A surface crowded with polar and charged side chains is hard to grip, because every group buried there gives up water and needs a partner in return. That was the problem posed by this site, a patch of helices and loops on an XRE-family transcriptional regulator from Thermodesulfobacteriota, possibly one domain of the full protein.

Target sequence: MCGEIRAQNATSEDDIQRLAAFHRRLVSGEEETFPAEVADRLLAGEHPVRVLRSHRGMTLQQVADACGVTNSHISQIEKGKRSMSTELLKKMAEALRVDAELLL

Starting antibody Fv: VH: EVQLVESGGGLVQPGGSLRLSCAASGFTISNSEIHWVRQAPGKGLEWIGEIASSSGNSNVHEKFKDRFTISVDKAKNSAYLQMNSLRAEDTAVYYCTRRIYPGPYGYYSEVWGQGTLVTVSS VL: DIQLTQSPSSLSASVGDRVTITCRASESISDLGDDYLQWYQQKPGKAPKLLIYAASKLESGVPSRFSGSGSGTDFTLTISSLQPEDFATYYCQQSFDPSTFGQGTKLEIK

Here is the predicted structure of the unmutated complex.
Amino acid sequence: MCGEIRAQNATSEDDIQRLAAFHRRLVSGEEETFPAEVADRLLAGEHPVRVLRSHRGMTLQQVADACGVTNSHISQIEKGKRSMSTELLKKMAEALRVDAELLL
Amino acid sequence: EVQLVESGGGLVQPGGSLRLSCAASGFTISNSEIHWVRQAPGKGLEWIGEIASSSGNSNVHEKFKDRFTISVDKAKNSAYLQMNSLRAEDTAVYYCTRRIYPGPYGYYSEVWGQGTLVTVSS
Amino acid sequence: DIQLTQSPSSLSASVGDRVTITCRASESISDLGDDYLQWYQQKPGKAPKLLIYAASKLESGVPSRFSGSGSGTDFTLTISSLQPEDFATYYCQQSFDPSTFGQGTKLEIK
Repeated sequence: MCGEIRAQNATSEDDIQRLAAFHRRLVSGEEETFPAEVADRLLAGEHPVRVLRSHRGMTLQQVADACGVTNSHISQIEKGKRSMSTELLKKMAEALRVDAELLL
Repeated sequence: EVQLVESGGGLVQPGGSLRLSCAASGFTISNSEIHWVRQAPGKGLEWIGEIASSSGNSNVHEKFKDRFTISVDKAKNSAYLQMNSLRAEDTAVYYCTRRIYPGPYGYYSEVWGQGTLVTVSS
Repeated sequence: DIQLTQSPSSLSASVGDRVTITCRASESISDLGDDYLQWYQQKPGKAPKLLIYAASKLESGVPSRFSGSGSGTDFTLTISSLQPEDFATYYCQQSFDPSTFGQGTKLEIK
């Protein structure tokens, strides 16, 4: 049994389960309707802020203004160079009109 | 009549500290991004960092982030660049700029100060 | 950092010439049709002056002989008919992530 495989699975398990739960809600009609492409991109590992921002047709600047940060700050988050604080995560979820869980 | 005025420059010894001020007049700083940019004598422009004045969230370039801090004081309508552990290579003219990006109904707006000279020398 | 490389680093030109300066970004600085690229003019002893924002949009009060074009990684500043007051150093700047400037292009009178 490869310990790296088990450790890697444990490291990503919460994200996989969260995205799978979101996908099930989307298919069942319990969640806002998104194209299957959105769920597929999230499961493929694209940064959720980039996926959902592009789905909403929002520019970096529009999100930055709504969140009280710079567009560069949003760009760095989308590239994985910068994490979101709890307060920023909440503002981002409000701006993108999604559950904060989807942006983690 | 919209202005930014930098102040606080001067001669300082290596290892010293200096706080630069960027005073805004003719507009409310809280609606702006404030950026700090420097230019060493005879050299090009170098970005130091930025602050979203509404929230106070700042972003300082990795090169400077252990020594330089950007802040805003909305009550004084001013932004600040705190510089610590200064070195000879920090000798430059320091500019602040205000940037407002257009929203759906706005337009791009940018203002530069005149600069303040910082000289780091024994 | 996103590196911006200007070409040429310097050039000599005469009044009335058409001048082009290029700026290449090390990665795309465009997003959803927005281009995060500015052009500045700087004269000795003065702060930079904004000419062009969003790659192609002319700043208020800037003469129409200045224009900008490009998207993605390749951008151009053009002066269609050079005037005596246009001799200066020109910088491109990206504001996408985190901001950087090109090294500058010094434009001198021939």

All structures and binding effects here were model predictions, not laboratory observations. H: and L: mark the antibody's heavy and light chains, each numbered sequentially, and residues without a prefix belong to the target. A script chose the mutations, applying each set to the running best.

## Variant 1: two aliphatic residues

The first variant combined H:I100→P, at a CDR-H3 position with no stable target contact, and L:L32→M, where the CDR-L1 leucine grazed R53, G57, M58 and T59. It scored above the start and became the running best.

The proline made no lasting contact either, but the methionine packed against G57 and T59, and H:N59 gained a hydrogen bond to S72. A flexible side chain may have fitted this loop better, or proline may have steadied CDR-H3.

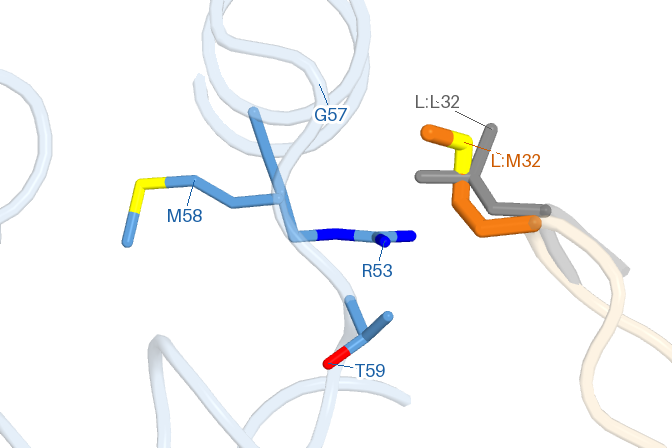
L:L32→M beside R53, G57, M58 and T59, with the old side chain gray, the new one orange and target residues blue. These views use one predicted model apiece and draw its polar contacts as dashes; some don't hold up in repeat predictions, and the text doesn't count them.

## Variant 2: three loops

Next came H:E50→D, H:S55→R, H:Y101→F and L:E27→P. H:E50 had hydrogen-bonded to T70, H:S55 to the G68 backbone and H:Y101 to D65, while L:E27 formed a salt bridge with K79. Predicted binding was far weaker.

The complex could not be modelled with confidence. Disturbing so many polar partners together was probably too much, though no one mutation could be blamed.

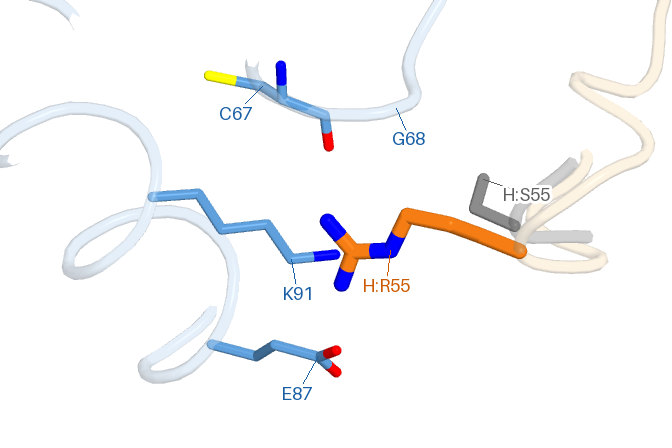
H:S55→R overlaid on the earlier pose, near C67, G68, E87 and K91.

## Variant 3: serines and acids

H:S55→E and L:S95→I replaced serines bonded to G68 and N71, the latter through its own backbone. L:E27→I and L:D31→P replaced acids paired with K79 and R53. The set was predicted to be highly damaging.

No reliable pose emerged. Removing both acids plausibly cost the light chain much of its attraction to the target's basic residues.

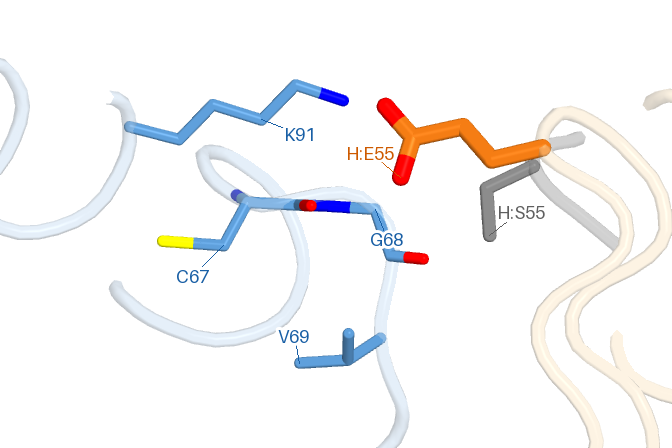
H:S55→E overlaid on the earlier pose, near C67, G68, V69 and K91.

## Variant 4: a CDR-H3 glycine

H:G103→D altered a residue with no persistent target contact. This variant scored below the running best.

The aspartate found no partner, although L:D31 gained a salt bridge to R50. The contacts did not explain the decline; perhaps the loop needed glycine's backbone freedom.

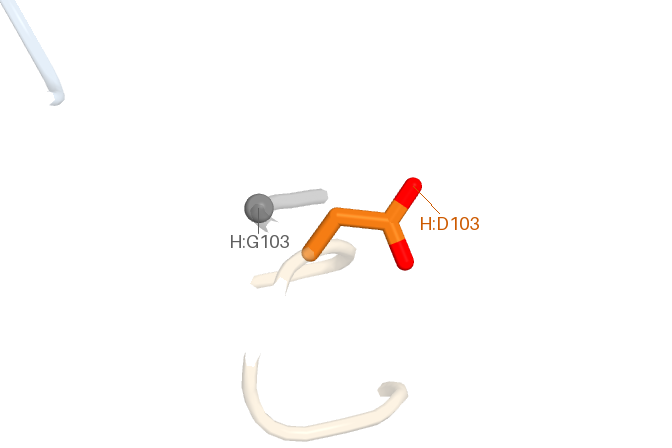
H:G103→D, with no target residue near enough to draw.

## Variant 5: both chains

Here H:E33→S and H:S55→Y changed residues lying against T70 and G68. L:S95→R changed the partner of N71, and L:D97→W an acid paired with K79 and K81. Together they were predicted to be strongly deleterious.

The binder's placement became uncertain. Three bulky side chains and the loss of two acids offered several possible causes.

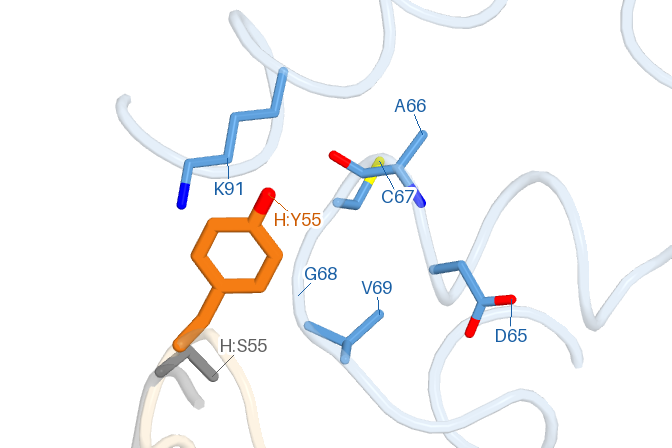
H:S55→Y overlaid on the earlier pose, near C67, G68, V69 and K91.

## Variant 6: a CDR-H2 alanine

H:A52→V enlarged a side chain resting on V69. Predicted binding was stronger, and the valine was carried forward.

It touched both G68 and V69. H:Y101 left Q61, packed on G68 and hydrogen-bonded to the backbones of A64 and V69, while H:R99 lost a bond to N71. The extra methyl groups probably filled space along the target loop and favored this new seating of the tyrosine.

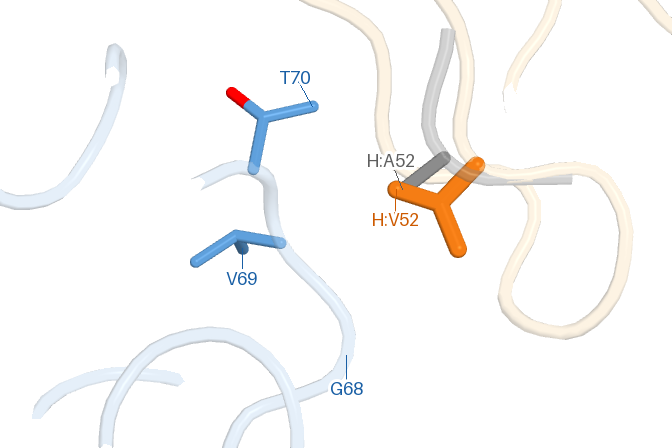
H:A52→V beside G68, V69 and T70.

## Variant 7: exchanging hydroxyls

H:V52→T changed that valine on G68 and V69, while H:Y105→F changed a tyrosine with no stable contact. The pair scored far below the running best.

The threonine kept only G68, and the phenylalanine remained unengaged. H:R99 regained N71, but H:Y101 lost its backbone bonds and its packing on G68. A hydroxyl beside nonpolar V69 was the likelier cause, though it was not tested alone.

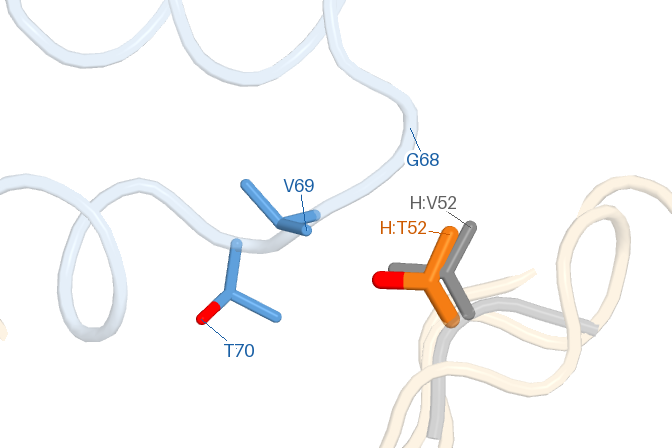
H:V52→T beside G68, V69 and T70.

## Variant 8: rings in and out

This variant carried H:N57→Y, H:S58→T, H:P104→G and L:F96→L. H:N57 had touched G68 and V69, the H:S58 backbone had bonded to R82, and H:P104 had no steady partner. L:F96 had packed on L60 and made a backbone bond to S75. The combination was predicted to be beneficial and became the running best.

H:Y57 lay across V69, T70 and H73, hydrogen-bonding to the histidine, and the H:G104 backbone bonded to D65. L:L96 packed on S75, which L:D97 now bonded to. Against that, H:T58 had no lasting contact, some packing on G68, R82 and T59 disappeared, and L:D31 came near the like-charged E78. Broader aromatic coverage and a more pliable CDR-H3 may have outweighed these costs, but the credit could not be divided.

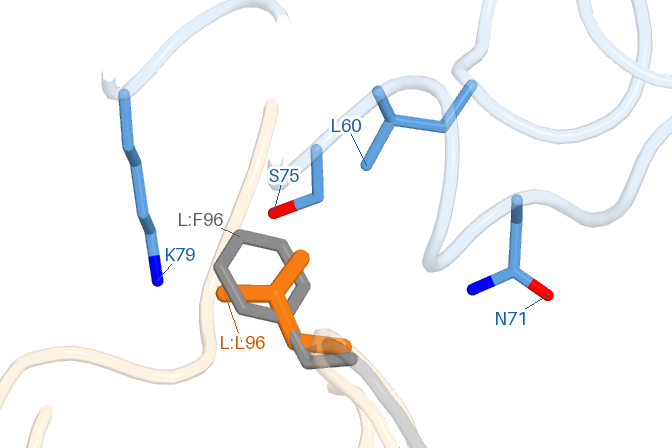
L:F96→L among L60, N71, S75 and K79.

## Variant 9: histidine in CDR-H3

H:Y105→H replaced a tyrosine that now packed on Q62. The mutation was predicted to be neutral, so the running best stayed.

Histidine did not hold Q62, suggesting that this contact was worth little.

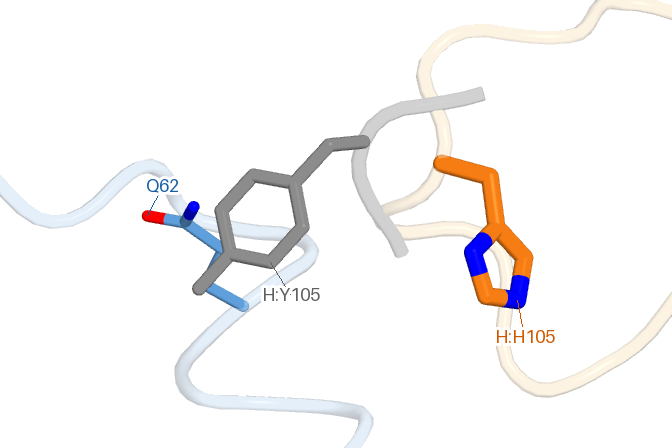
H:Y105→H near Q62.

## Variant 10: glycine in CDR-H3

H:Y105→G removed the same side chain from Q62 altogether. This was predicted to be tolerated, without displacing the running best.

Glycine made no stable contact, so the ring appeared dispensable.

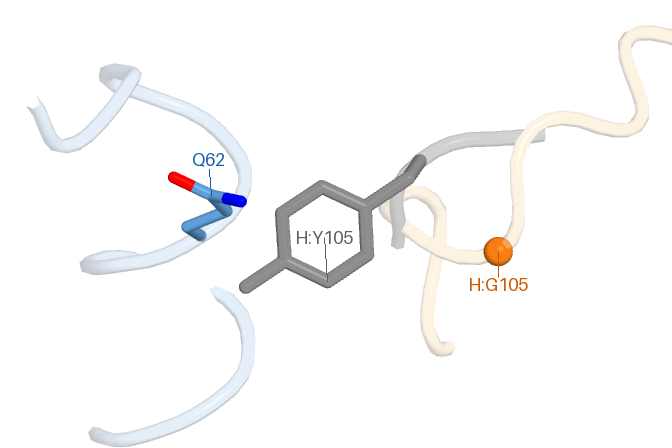
H:Y105→G near Q62.

## Variant 11: larger side chains

H:S55→L, H:N59→W and L:S95→T altered the hydrogen-bond partners of G68, R82 and N71. L:M32→Y altered the methionine, by then lying on S54, G57 and M58. Predicted binding was much weaker.

There was no trustworthy pose to inspect. Every replacement added bulk, so crowding was a reasonable guess.

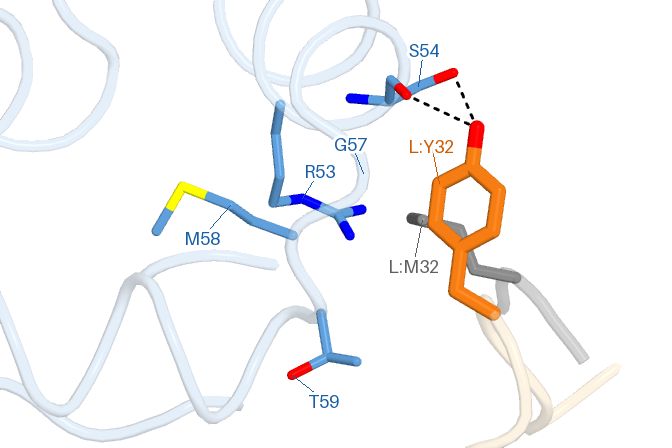
L:M32→Y beside R53, S54, G57, M58 and T59.

## Variant 12: acids in CDR-H3

H:G103→D returned with H:Y105→E. In this background the glycine's backbone bonded to D65, and the tyrosine touched Q62. The variant scored below the running best.

Neither acid engaged the target, and H:Y101 lost its hold on A64, G68 and V69. Repulsion from D65 may have added to the cost of losing glycine.

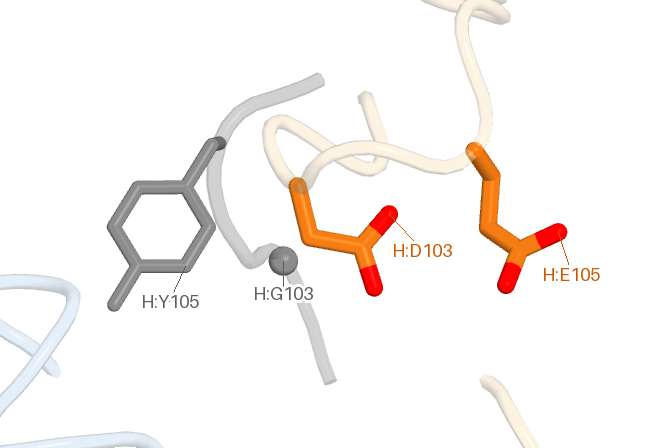
H:G103→D and H:Y105→E, with the old binder overlaid on the new pose and no target residue near enough to draw.

## Variant 13: uncharged residues in CDR-H3

H:G103→V and H:Y105→G changed the same partners of D65 and Q62. They were predicted to be deleterious.

Neither new residue kept contact, and H:Y101 lost its bond to A64 and packing on D65 and G68. Since H:Y105→G alone had been neutral, the evidence pointed to the valine. Charge could not explain this, but a loop shape requiring glycine would fit every replacement at H:G103.

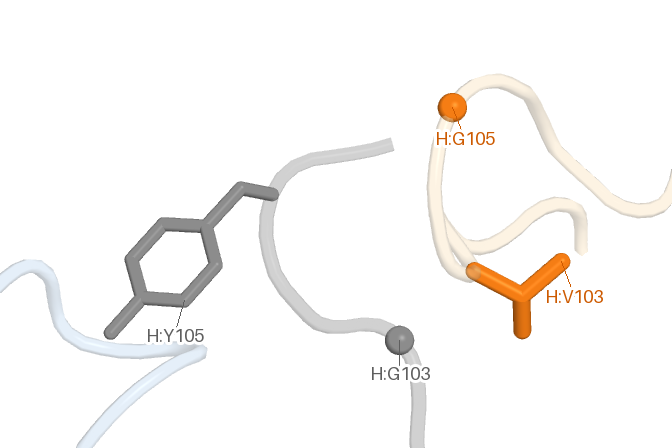
H:G103→V and H:Y105→G, with the old binder overlaid on the new pose and no target residue near enough to draw.

## Variant 14: a glutamate and a glycine

H:E50→F replaced the acid hydrogen-bonded to T70 and S72, and H:G104→A a glycine whose backbone bonded to D65. This pair scored far below the running best.

The prediction gave no dependable arrangement. Phenylalanine could not accept those hydrogen bonds, and alanine may have restricted the loop; either could have contributed.

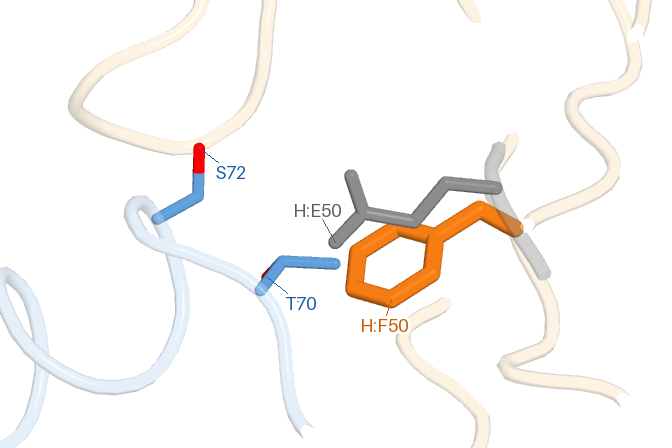
H:E50→F beside T70 and S72.

## Variant 15: four packing residues

H:E33→I, H:Y101→T, L:Y36→R and L:L96→I came together. The old residues had packed on T70, the A64–V69 stretch, L60 and S75, respectively. The set was predicted to be severely damaging.

L:R36 bonded to Q61 and N71, L:I96 reached L60 and N71, and CDR-L1 gained contacts with T59 and L60. But H:I33 only brushed T70, H:T101 lost contact, both glycines released D65, and L:D31 lost R50. The light chain's gains apparently could not offset a loosened heavy chain.

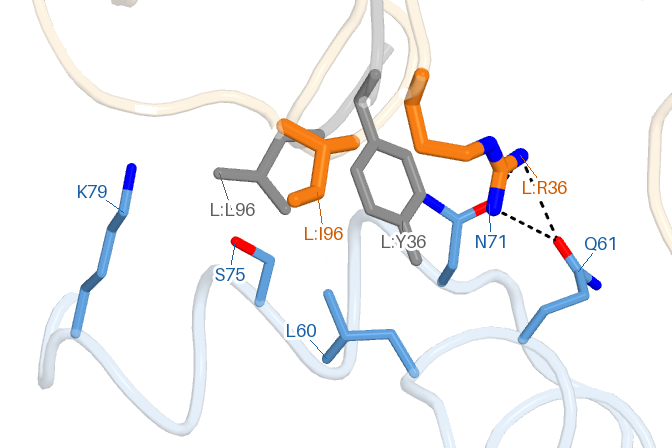
L:L96→I and L:Y36→R among L60, Q61, N71, S75 and K79.

## Variant 16: a CDR-H1 glutamate

H:E33→T shortened a side chain packed on T70. Predicted binding was far weaker.

Threonine hardly reached T70, and H:Y101 lost contacts with A64, D65 and G68. The glutamate had formed no salt bridge with the target, so its value may have lain in its reach or in supporting CDR-H3.

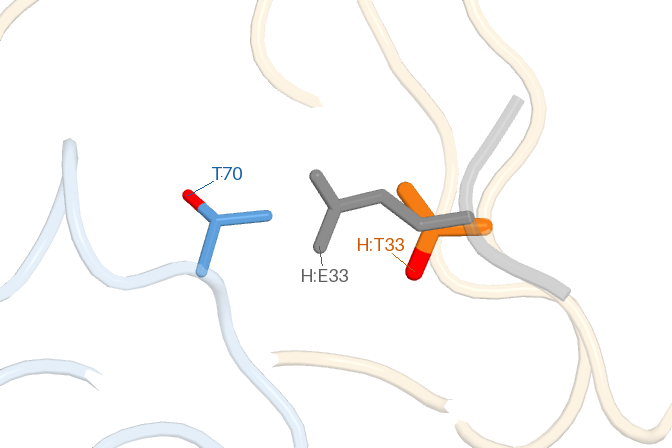
H:E33→T beside T70.

## Variant 17: a CDR-H2 serine

H:S55→N changed the serine that packed on G68 and bonded to its backbone. It scored below the running best.

Asparagine kept the bond but not the packing, and H:V52, L:M32 and L:L96 lost touch with V69, M58 and S75. The larger group probably nudged the binder out of its close fit.

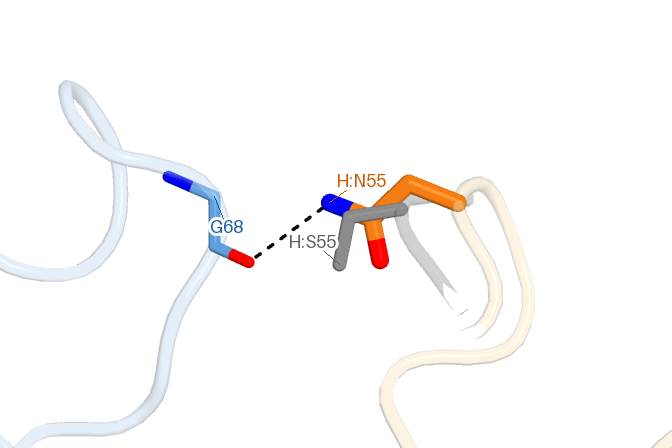
H:S55→N beside G68.

## Variant 18: a CDR-H2 asparagine

H:N59→R replaced a hydrogen-bond partner of R82. The mutation was predicted to be neutral and was not kept.

The arginine packed on R82 and bonded to Q76, as L:D97 now did too, while L:P98 lost S72. The new contacts may have been cancelled by having two positive charges side by side.

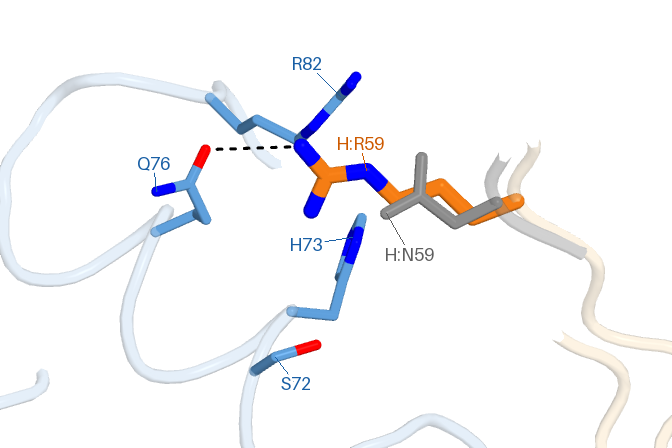
H:N59→R among S72, H73, Q76 and R82.

## What the predictions favored

Variant 8 was the overall best, scoring far above the start with a confidently modelled interface. It carried H:A52→V, H:N57→Y, H:S58→T, H:I100→P, H:P104→G, L:L32→M and L:F96→L.

Final sequence: VH: EVQLVESGGGLVQPGGSLRLSCAASGFTISNSEIHWVRQAPGKGLEWIGEIVSSSGYTNVHEKFKDRFTISVDKAKNSAYLQMNSLRAEDTAVYYCTRRPYPGGYGYYSEVWGQGTLVTVSS VL: DIQLTQSPSSLSASVGDRVTITCRASESISDMGDDYLQWYQQKPGKAPKLLIYAASKLESGVPSRFSGSGSGTDFTLTISSLQPEDFATYYCQQSLDPSTFGQGTKLEIK

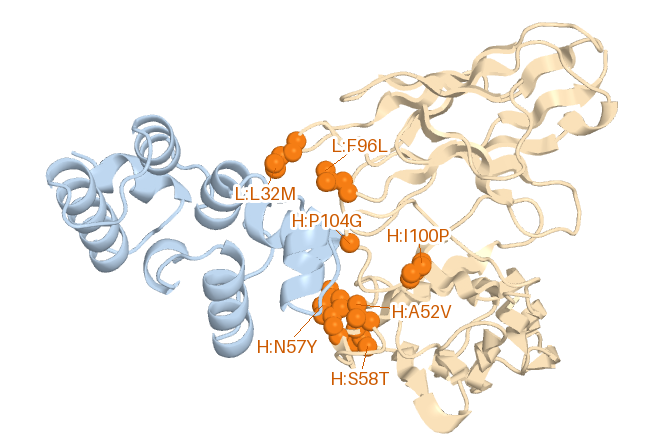
The final complex, with the target pale blue, the binder pale orange and side chains differing from the start as orange spheres.

The predictions favored a close heavy-chain fit around the target's G68–T70 loop. Single mutations supported nonpolar H:V52 against V69, small polar H:S55 at G68 and long H:E33 on T70. Around them, with less direct evidence, H:E50 accepted hydrogen bonds from T70 and S72, H:Y57 reached H73, and H:Y101 bonded to the target's backbone. CDR-H3 did best with glycine at H:G103, which joined H:G104 in offering backbone to D65.

On the light chain, the favored design set acidic L:E27 and L:D97 against K79 and L:D31 against R50 and R53, with L:M32, L:Y36 and L:L96 supplying packing, though none was tested alone. H:Y105 and H:N59 allowed some variation. The changes to avoid were bulk at H:S55, shortening H:E33, a side chain at H:G103, and replacing several polar partners at once.